# Nanobody variants against a flavobacterial membrane-binding protein

The target, a membrane-binding protein from Flavobacteriia (possibly one domain of it): MKALMTICGLLFLSFGFAQEVKPTAEEIAPDTYRVKYYHDNGKVMHEGNYVDGKSNGLWKSYDENGGLIAEGSFKDGKKAGLWNFYKGNEVSSVSYEDNTIAEVKKFYTNNLAVK

The starting nanobody, numbered sequentially like the target: QVQLQESGGGLVQPGGSLRLSCAASGFYSDYYWMYWVRQAPEKGLEWVSTIEPIIGKTYYADSVKGRFTVSRDNAKNTLYLQMNSLKPEDAAQYYCAKDSFGGANDGGAYRGQGTQVTVSS

A model of the two together, with the target as the first chain:
Amino acid sequence: MKALMTICGLLFLSFGFAQEVKPTAEEIAPDTYRVKYYHDNGKVMHEGNYVDGKSNGLWKSYDENGGLIAEGSFKDGKKAGLWNFYKGNEVSSVSYEDNTIAEVKKFYTNNLAVK
Amino acid sequence: QVQLQESGGGLVQPGGSLRLSCAASGFYSDYYWMYWVRQAPEKGLEWVSTIEPIIGKTYYADSVKGRFTVSRDNAKNTLYLQMNSLKPEDAAQYYCAKDSFGGANDGGAYRGQGTQVTVSS
């Protein structure tokens, strides 16, 4: 244990050094990959596509409970068009051009006075 | 917990070579945008090279193109920068950096403490 474990549990007792849940990638067309990134609890954190190595099309992000917290599109690896960010019943809609914020609006998805 | 540990810097003569390493832990480096950047004394950070997630296409600053090669070993979760034909202007603290998912340059980057490259004339 000591010699290989000079390594002092680095290999066997690395319980305190969390490694992320491994992302997945599936080739769905030439140079196009559907990818998912995960929270430590195994629920999806981010999902979307890479085309020719760059983020492209719709991407979504979720909290640790599976609740949608963000969605929007990329074009050639840059945020583009309308993005929605969700916090409780509040929606922040951000319009992007080439990763640059062009406009921000806020909306509320219900009016039940939930706070 | 994301950690990046650069190594392999040192003193070399002009025209010499070095290979830098960046050991990553806490994440799978082949699923993220990874960069080499450098900072010379009294200068800002300068982008050196990028390797894309998954497919691993590589990109280089004009100042290093043809002399430097970025690569990775996914089994070791380690990024490399092979530096050939080193010049005095390449002397700098070199850092590897991890970007967040999905987008280059979005401000969520982590970097290590760096490794020093010195080129003596």

All structures and effects on binding were computed, not measured.

## The aromatic and hydrophobic contacts

The first mutant, Tyr32Leu/Phe101Leu, was predicted to bind worse than the starting nanobody, which remained the reference. In CDR1, Tyr32 had hydrogen-bonded to target Glu20 and rested against target Tyr37, while Phe101 in CDR3 had touched target Tyr37, His46 and Trp59. The mutant could not be placed reliably. Leucine is hydrophobic but lacks a flat ring, which may have mattered at either site.

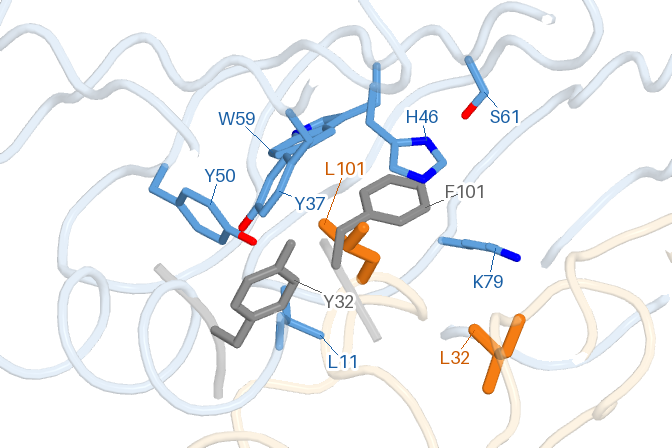
Tyr32Leu/Phe101Leu, with old side chains in gray, new ones in orange and target residues, including Tyr37, His46 and Trp59, in blue. Throughout, dashed lines are the polar contacts of just the one model drawn; the text follows the consensus of the predictions, so the two can differ.

Ile54Met/Phe101Asn was also a poorer predicted binder, with no dependable binding geometry. Ile54 in CDR2 had lain against target Ala25, Tyr33 and Tyr50. A more flexible methionine there, a polar asparagine in place of the CDR3 ring, or both could have been responsible.

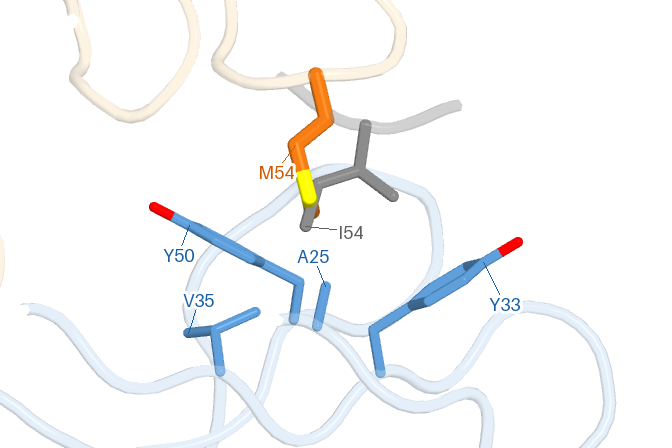
Ile54Met beside target Ala25, Tyr33, Val35 and Tyr50.

Trp33Phe, in CDR1, was expected to be a stronger binder and became the reference. The tryptophan had leaned on target Lys54, whereas phenylalanine met target Tyr50. The smaller ring perhaps fitted more easily against this aromatic partner.

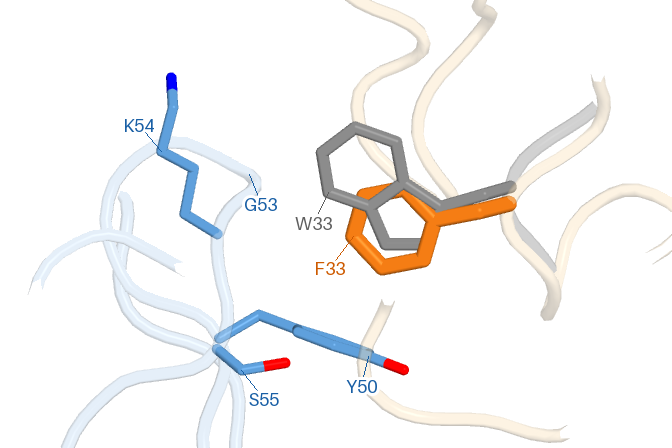
Trp33Phe with target Tyr50, Gly53, Lys54 and Ser55.

## CDR1 and the neighbouring CDR2 loop

Tyr28Thr/Phe33Trp was predicted to bind far worse. Besides giving up Phe33, it removed a CDR1 ring that had stretched along target Gln19, Glu20, Lys22 and Pro23. No convincing complex emerged, although the starting nanobody had given one with Trp33, which suggested that threonine was a poor substitute along this loop.

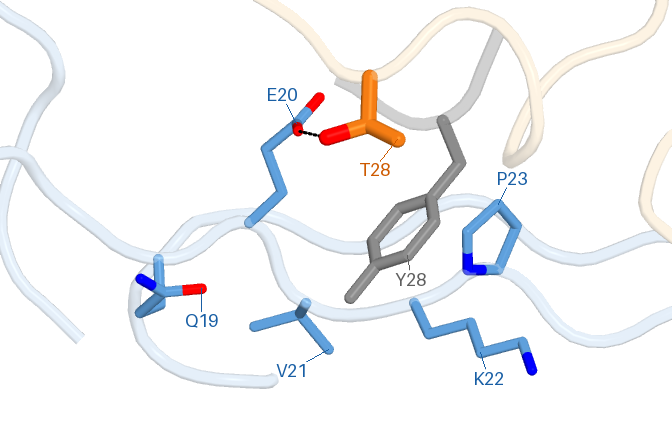
Tyr28Thr along the target segment from Gln19 to Pro23.

Tyr32Phe gave a much poorer predicted binder, whose position on the target was uncertain. The mutation kept the ring that had touched target Glu20 and Tyr37 and deleted only the hydroxyl, so the hydrogen bond to Glu20 was probably important.

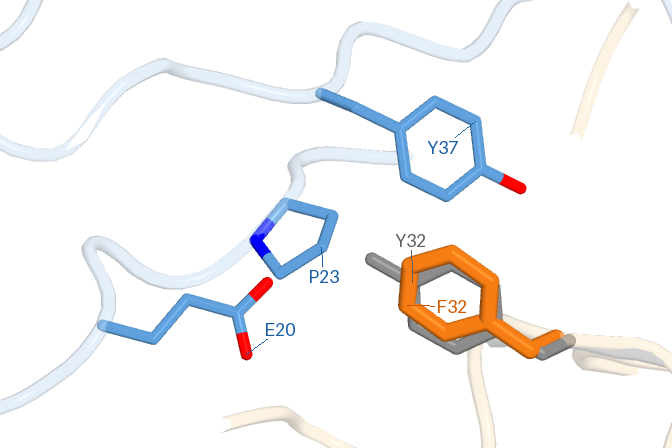
Tyr32Phe with target Glu20, Pro23 and Tyr37.

Tyr31Phe/Ile55Lys was predicted to bind better, and both mutations joined Phe33 in the reference. Binder residue 31 no longer touched target Lys22 but kept Pro23, Thr24 and a backbone hydrogen bond to Tyr37. Lys55 lay against target Tyr33 as isoleucine had, something its long aliphatic stem allows. Meanwhile, binder Ile54 parted from target Ala25 and Tyr50, and binder Lys57 lost its salt bridge to target Asp52. These contacts did not explain the gain, and neither mutation was tested alone.

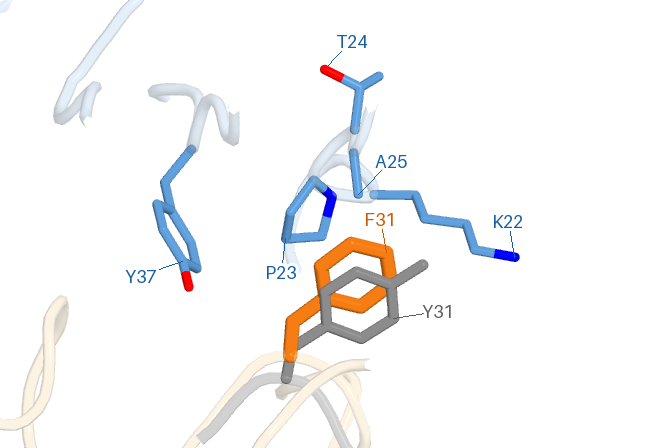
Tyr31Phe near target Lys22, Pro23, Thr24 and Tyr37.

With Tyr28Thr/Lys55Gly, the nanobody was expected to be a much weaker binder, and it had no trustworthy placement. Threonine again replaced the ring along the target's Gln19–Pro23 loop, and glycine left no side chain to meet target Tyr33. Either loss could have contributed.

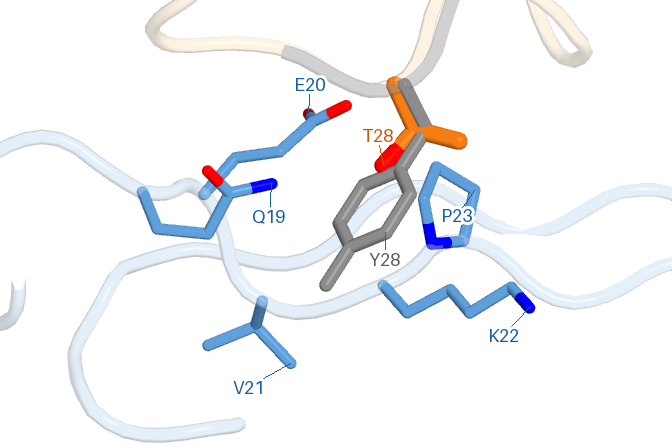
Tyr28Thr laid onto the reference's pose, with target Gln19 to Pro23.

## CDR2 and CDR3 around the target's Tyr50

Pro53Phe/Gly102Leu was predicted to bind worse and docked differently. Binder Pro53 had touched target Tyr50, but phenylalanine found no lasting partner. The backbone of binder Gly102 had hydrogen-bonded to target Tyr50 and Ser55, while leucine met target His46 instead. Proline and glycine both shape backbones, so bulky replacements may have distorted the loops.

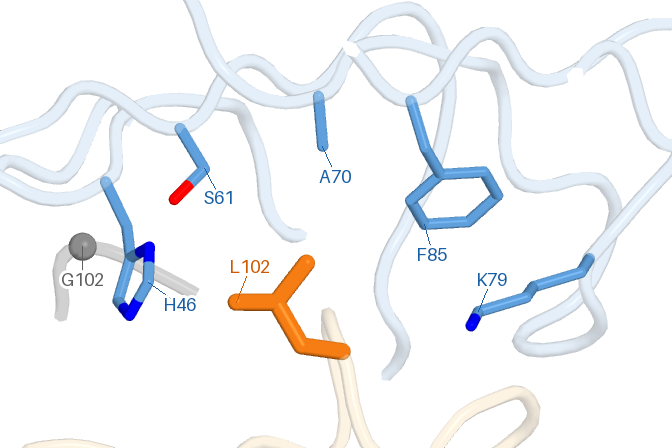
Gly102Leu near target His46, Ser61 and Phe85, with the reference laid onto the new pose.

Ser100Pro, in CDR3, was a far poorer predicted binder. Neither residue made a persistent contact, but neighbouring Phe101 lost target Trp59, while binder Ile54 regained target Tyr50. The rigid proline may have acted indirectly by repositioning the Phe101 ring.

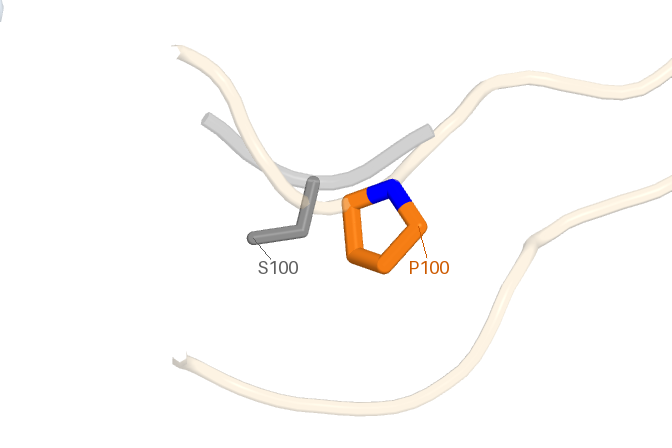
Ser100Pro, with no target residue near enough to be drawn.

Glu52Asn, in CDR2, was predicted to bind about as well as the reference and was not carried forward. The glutamate had rested on target Gly53, whereas asparagine only grazed target Tyr33 in a different binding arrangement. A negative charge therefore seemed dispensable here.

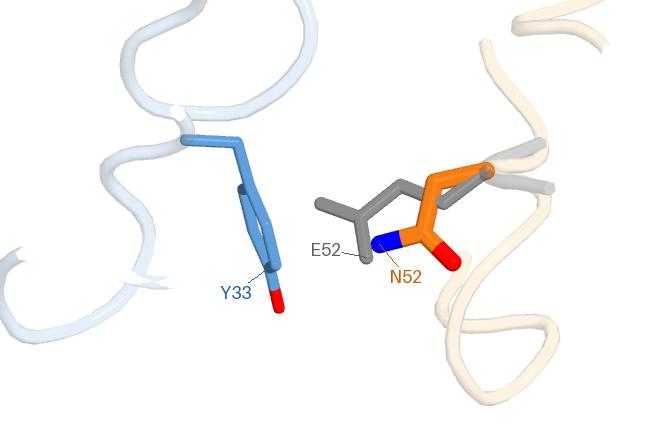
Glu52Asn near target Tyr33, with the reference laid onto the new pose.

Phe101Gln was expected to be a much weaker binder and yielded no well-defined complex. The ring had sat against target His46 and Trp59, where a flexible, polar amide presumably could not replace an aromatic face. This single mutant showed the sensitivity of position 101 more directly than the earlier pairs had.

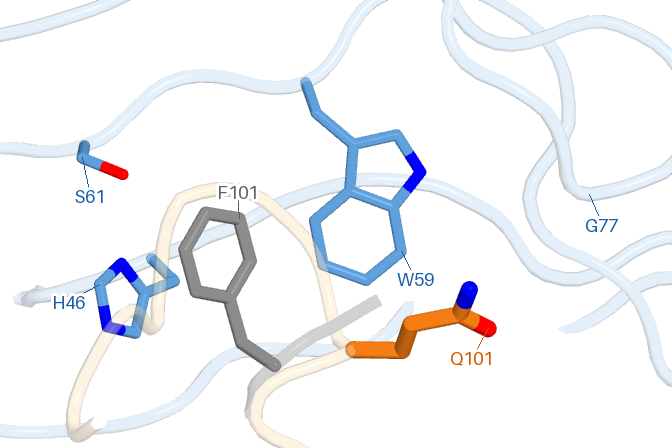
Phe101Gln laid onto the reference's pose, with target His46, Trp59, Ser61 and Gly77.

## Positions facing the target's Glu20 and Pro23

Tyr32His/Gly103Asn was predicted to bind far worse, with no reliable orientation. Binder Gly103 had merely brushed target Ser55 and Gly77, whereas Tyr32 had hydrogen-bonded to target Glu20. Histidine can donate such a bond but may have been too short, and losing the glycine could also have strained CDR3.

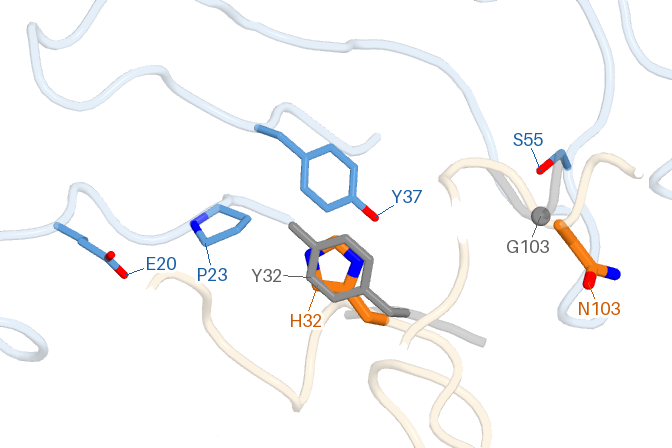
Tyr32His/Gly103Asn with target Glu20, Pro23, Tyr37 and Ser55.

Phe31Ile produced a much poorer predicted binder that could not be positioned with confidence. The ring had covered target Pro23 and Thr24 while its backbone bonded to target Tyr37. Since both tyrosine and phenylalanine had fitted here, a flat ring probably mattered more than hydrophobicity alone.

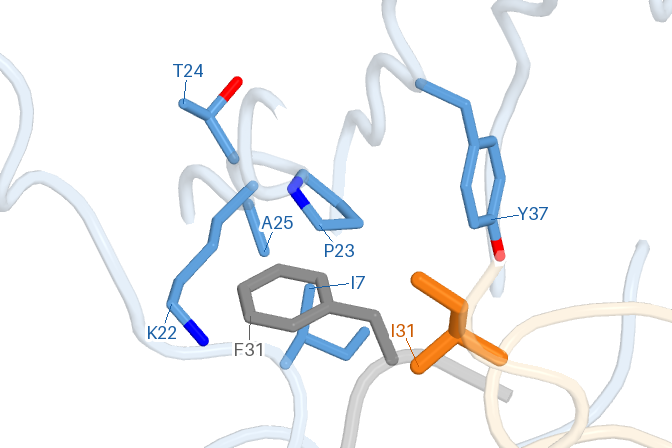
Phe31Ile among target Lys22, Pro23, Thr24 and Tyr37.

Tyr28Phe/Phe31His was expected to be a far weaker binder, and its placement was likewise unresolved. Both binder positions had contacted target Pro23 and its neighbours, and both stayed aromatic. The missing hydroxyl at 28, the smaller and more polar ring at 31, or both may have spoiled the fit.

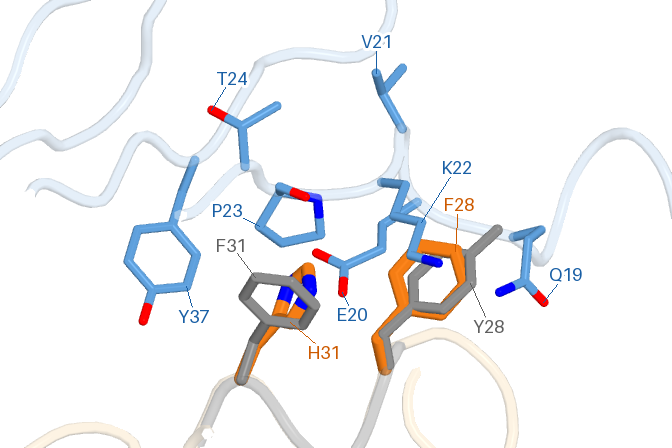
Tyr28Phe/Phe31His laid onto the reference's pose, with target Gln19 to Thr24 and Tyr37.

Tyr32Lys was predicted to bind much worse and gave no credible complex. Lysine could in principle pair with target Glu20, but charge apparently did not make up for a ring that lay against target Tyr37 and held its hydroxyl in position.

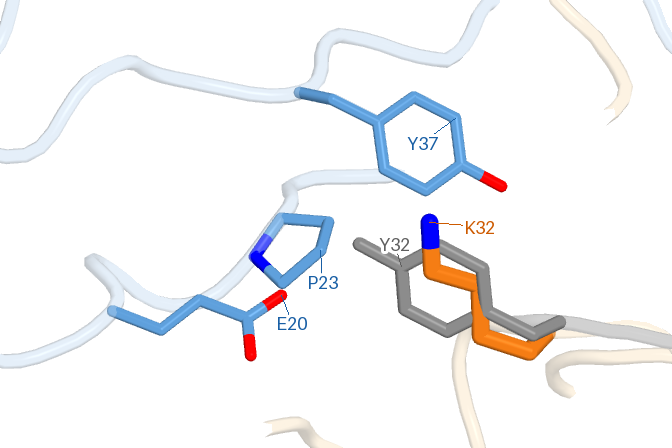
Tyr32Lys beside target Glu20, Pro23 and Tyr37.

Tyr32Ser, too, was a far poorer predicted binder. Serine made no consistent contact, its hydroxyl presumably falling short of target Glu20, and the nanobody shifted. Binder Phe31 gained packing against target Ala25 and Tyr37, and Tyr28 gained a hydrogen bond to the Glu20 backbone. However, Tyr28 left target Gln19, and binder Gly26 and Phe27 lost contacts with Glu20.

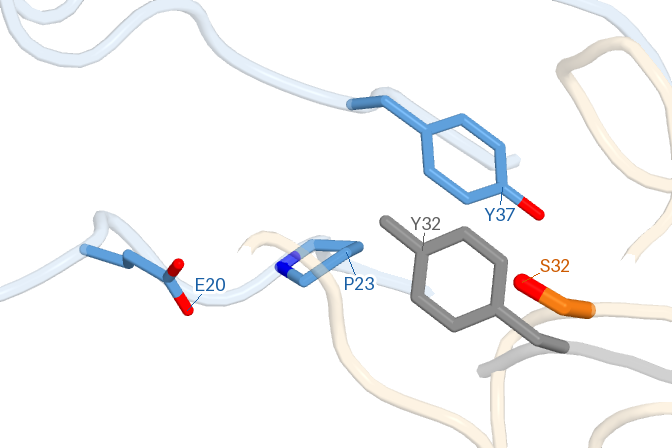
Tyr32Ser with target Glu20, Pro23 and Tyr37.

## The target's Tyr37, Tyr50 and Tyr33

Ser100Pro/Asp106Ile was expected to be a stronger binder and became the reference. Unlike serine, Pro100 lay against target Tyr37 and made a backbone hydrogen bond to target Tyr50. Binder Phe101 gained target Phe74 and a backbone bond to target Ser55, while binder Gly102 gave up its bonds to Tyr50 and Ser55. Binder Ile54 also returned to Tyr50. Because Ser100Pro alone had been predicted to bind far worse, Asp106Ile made the difference, although neither residue at 106 held a contact with the target. It may have let CDR3 adopt a shape that suited the proline.

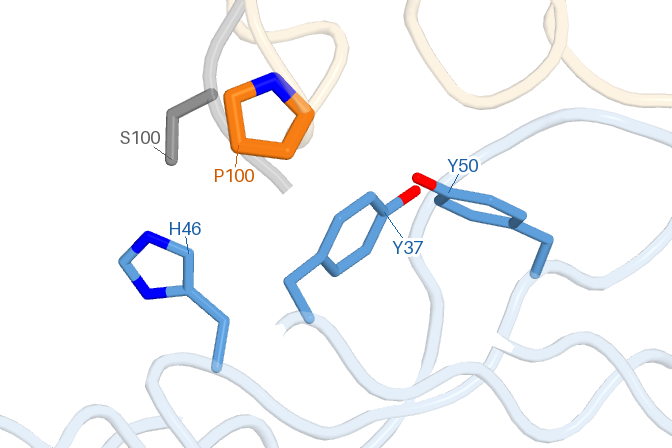
Ser100Pro near target Tyr37, His46 and Tyr50, with the previous reference laid onto the new pose.

Phe33Val/Lys55Ile was predicted to bind far worse. Valine lost the contact that Phe33 had made with target Tyr50. Lys55 had formed a salt bridge with target Asp31 in the new reference, which isoleucine could not keep, though it touched target Tyr33 and Asp52. The nanobody shifted, restoring the bridge from its Lys57 to Asp52, but Pro100 lost its contacts and Phe101 its bond to target Ser55. The effects of the two mutations could not be separated.

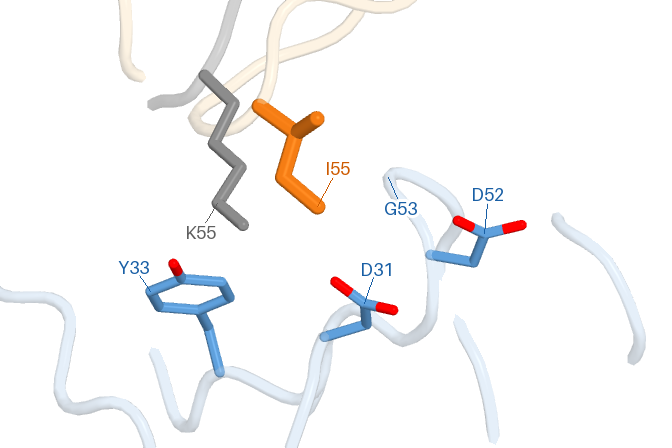
Lys55Ile with target Asp31, Tyr33, Asp52 and Gly53.

## The whole interface

The best design carried Tyr31Phe/Trp33Phe/Ile55Lys/Ser100Pro/Asp106Ile. It was predicted to bind far better than the starting nanobody, through a confidently modelled interface.

Its sequence: QVQLQESGGGLVQPGGSLRLSCAASGFYSDFYFMYWVRQAPEKGLEWVSTIEPIKGKTYYADSVKGRFTVSRDNAKNTLYLQMNSLKPEDAAQYYCAKDPFGGANIGGAYRGQGTQVTVSS

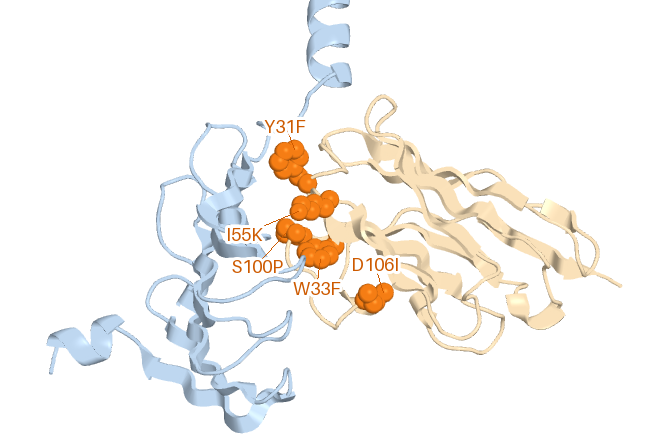
The final complex, with the target in pale blue, the binder in pale orange and side chains that differ from the start as orange spheres.

The predictions favored an aromatic CDR1 along the target's Gln19–Thr24 stretch: tyrosine at 28, a phenyl ring at 31 and especially tyrosine at 32, with its hydroxyl reaching target Glu20. They preferred phenylalanine to tryptophan at binder position 33, against target Tyr50. In CDR2, the favored design used Pro53 and Ile54 for nonpolar packing and Lys55 to meet target Asp31, while position 52 tolerated asparagine. In CDR3, the predictions favored Phe101 against target His46, Trp59 and Phe74, and Pro100 only when accompanied by Ile106. They weighed against replacing the interface rings with aliphatic or polar side chains and, on the evidence of double mutants alone, against adding side chains at Gly102 or Gly103.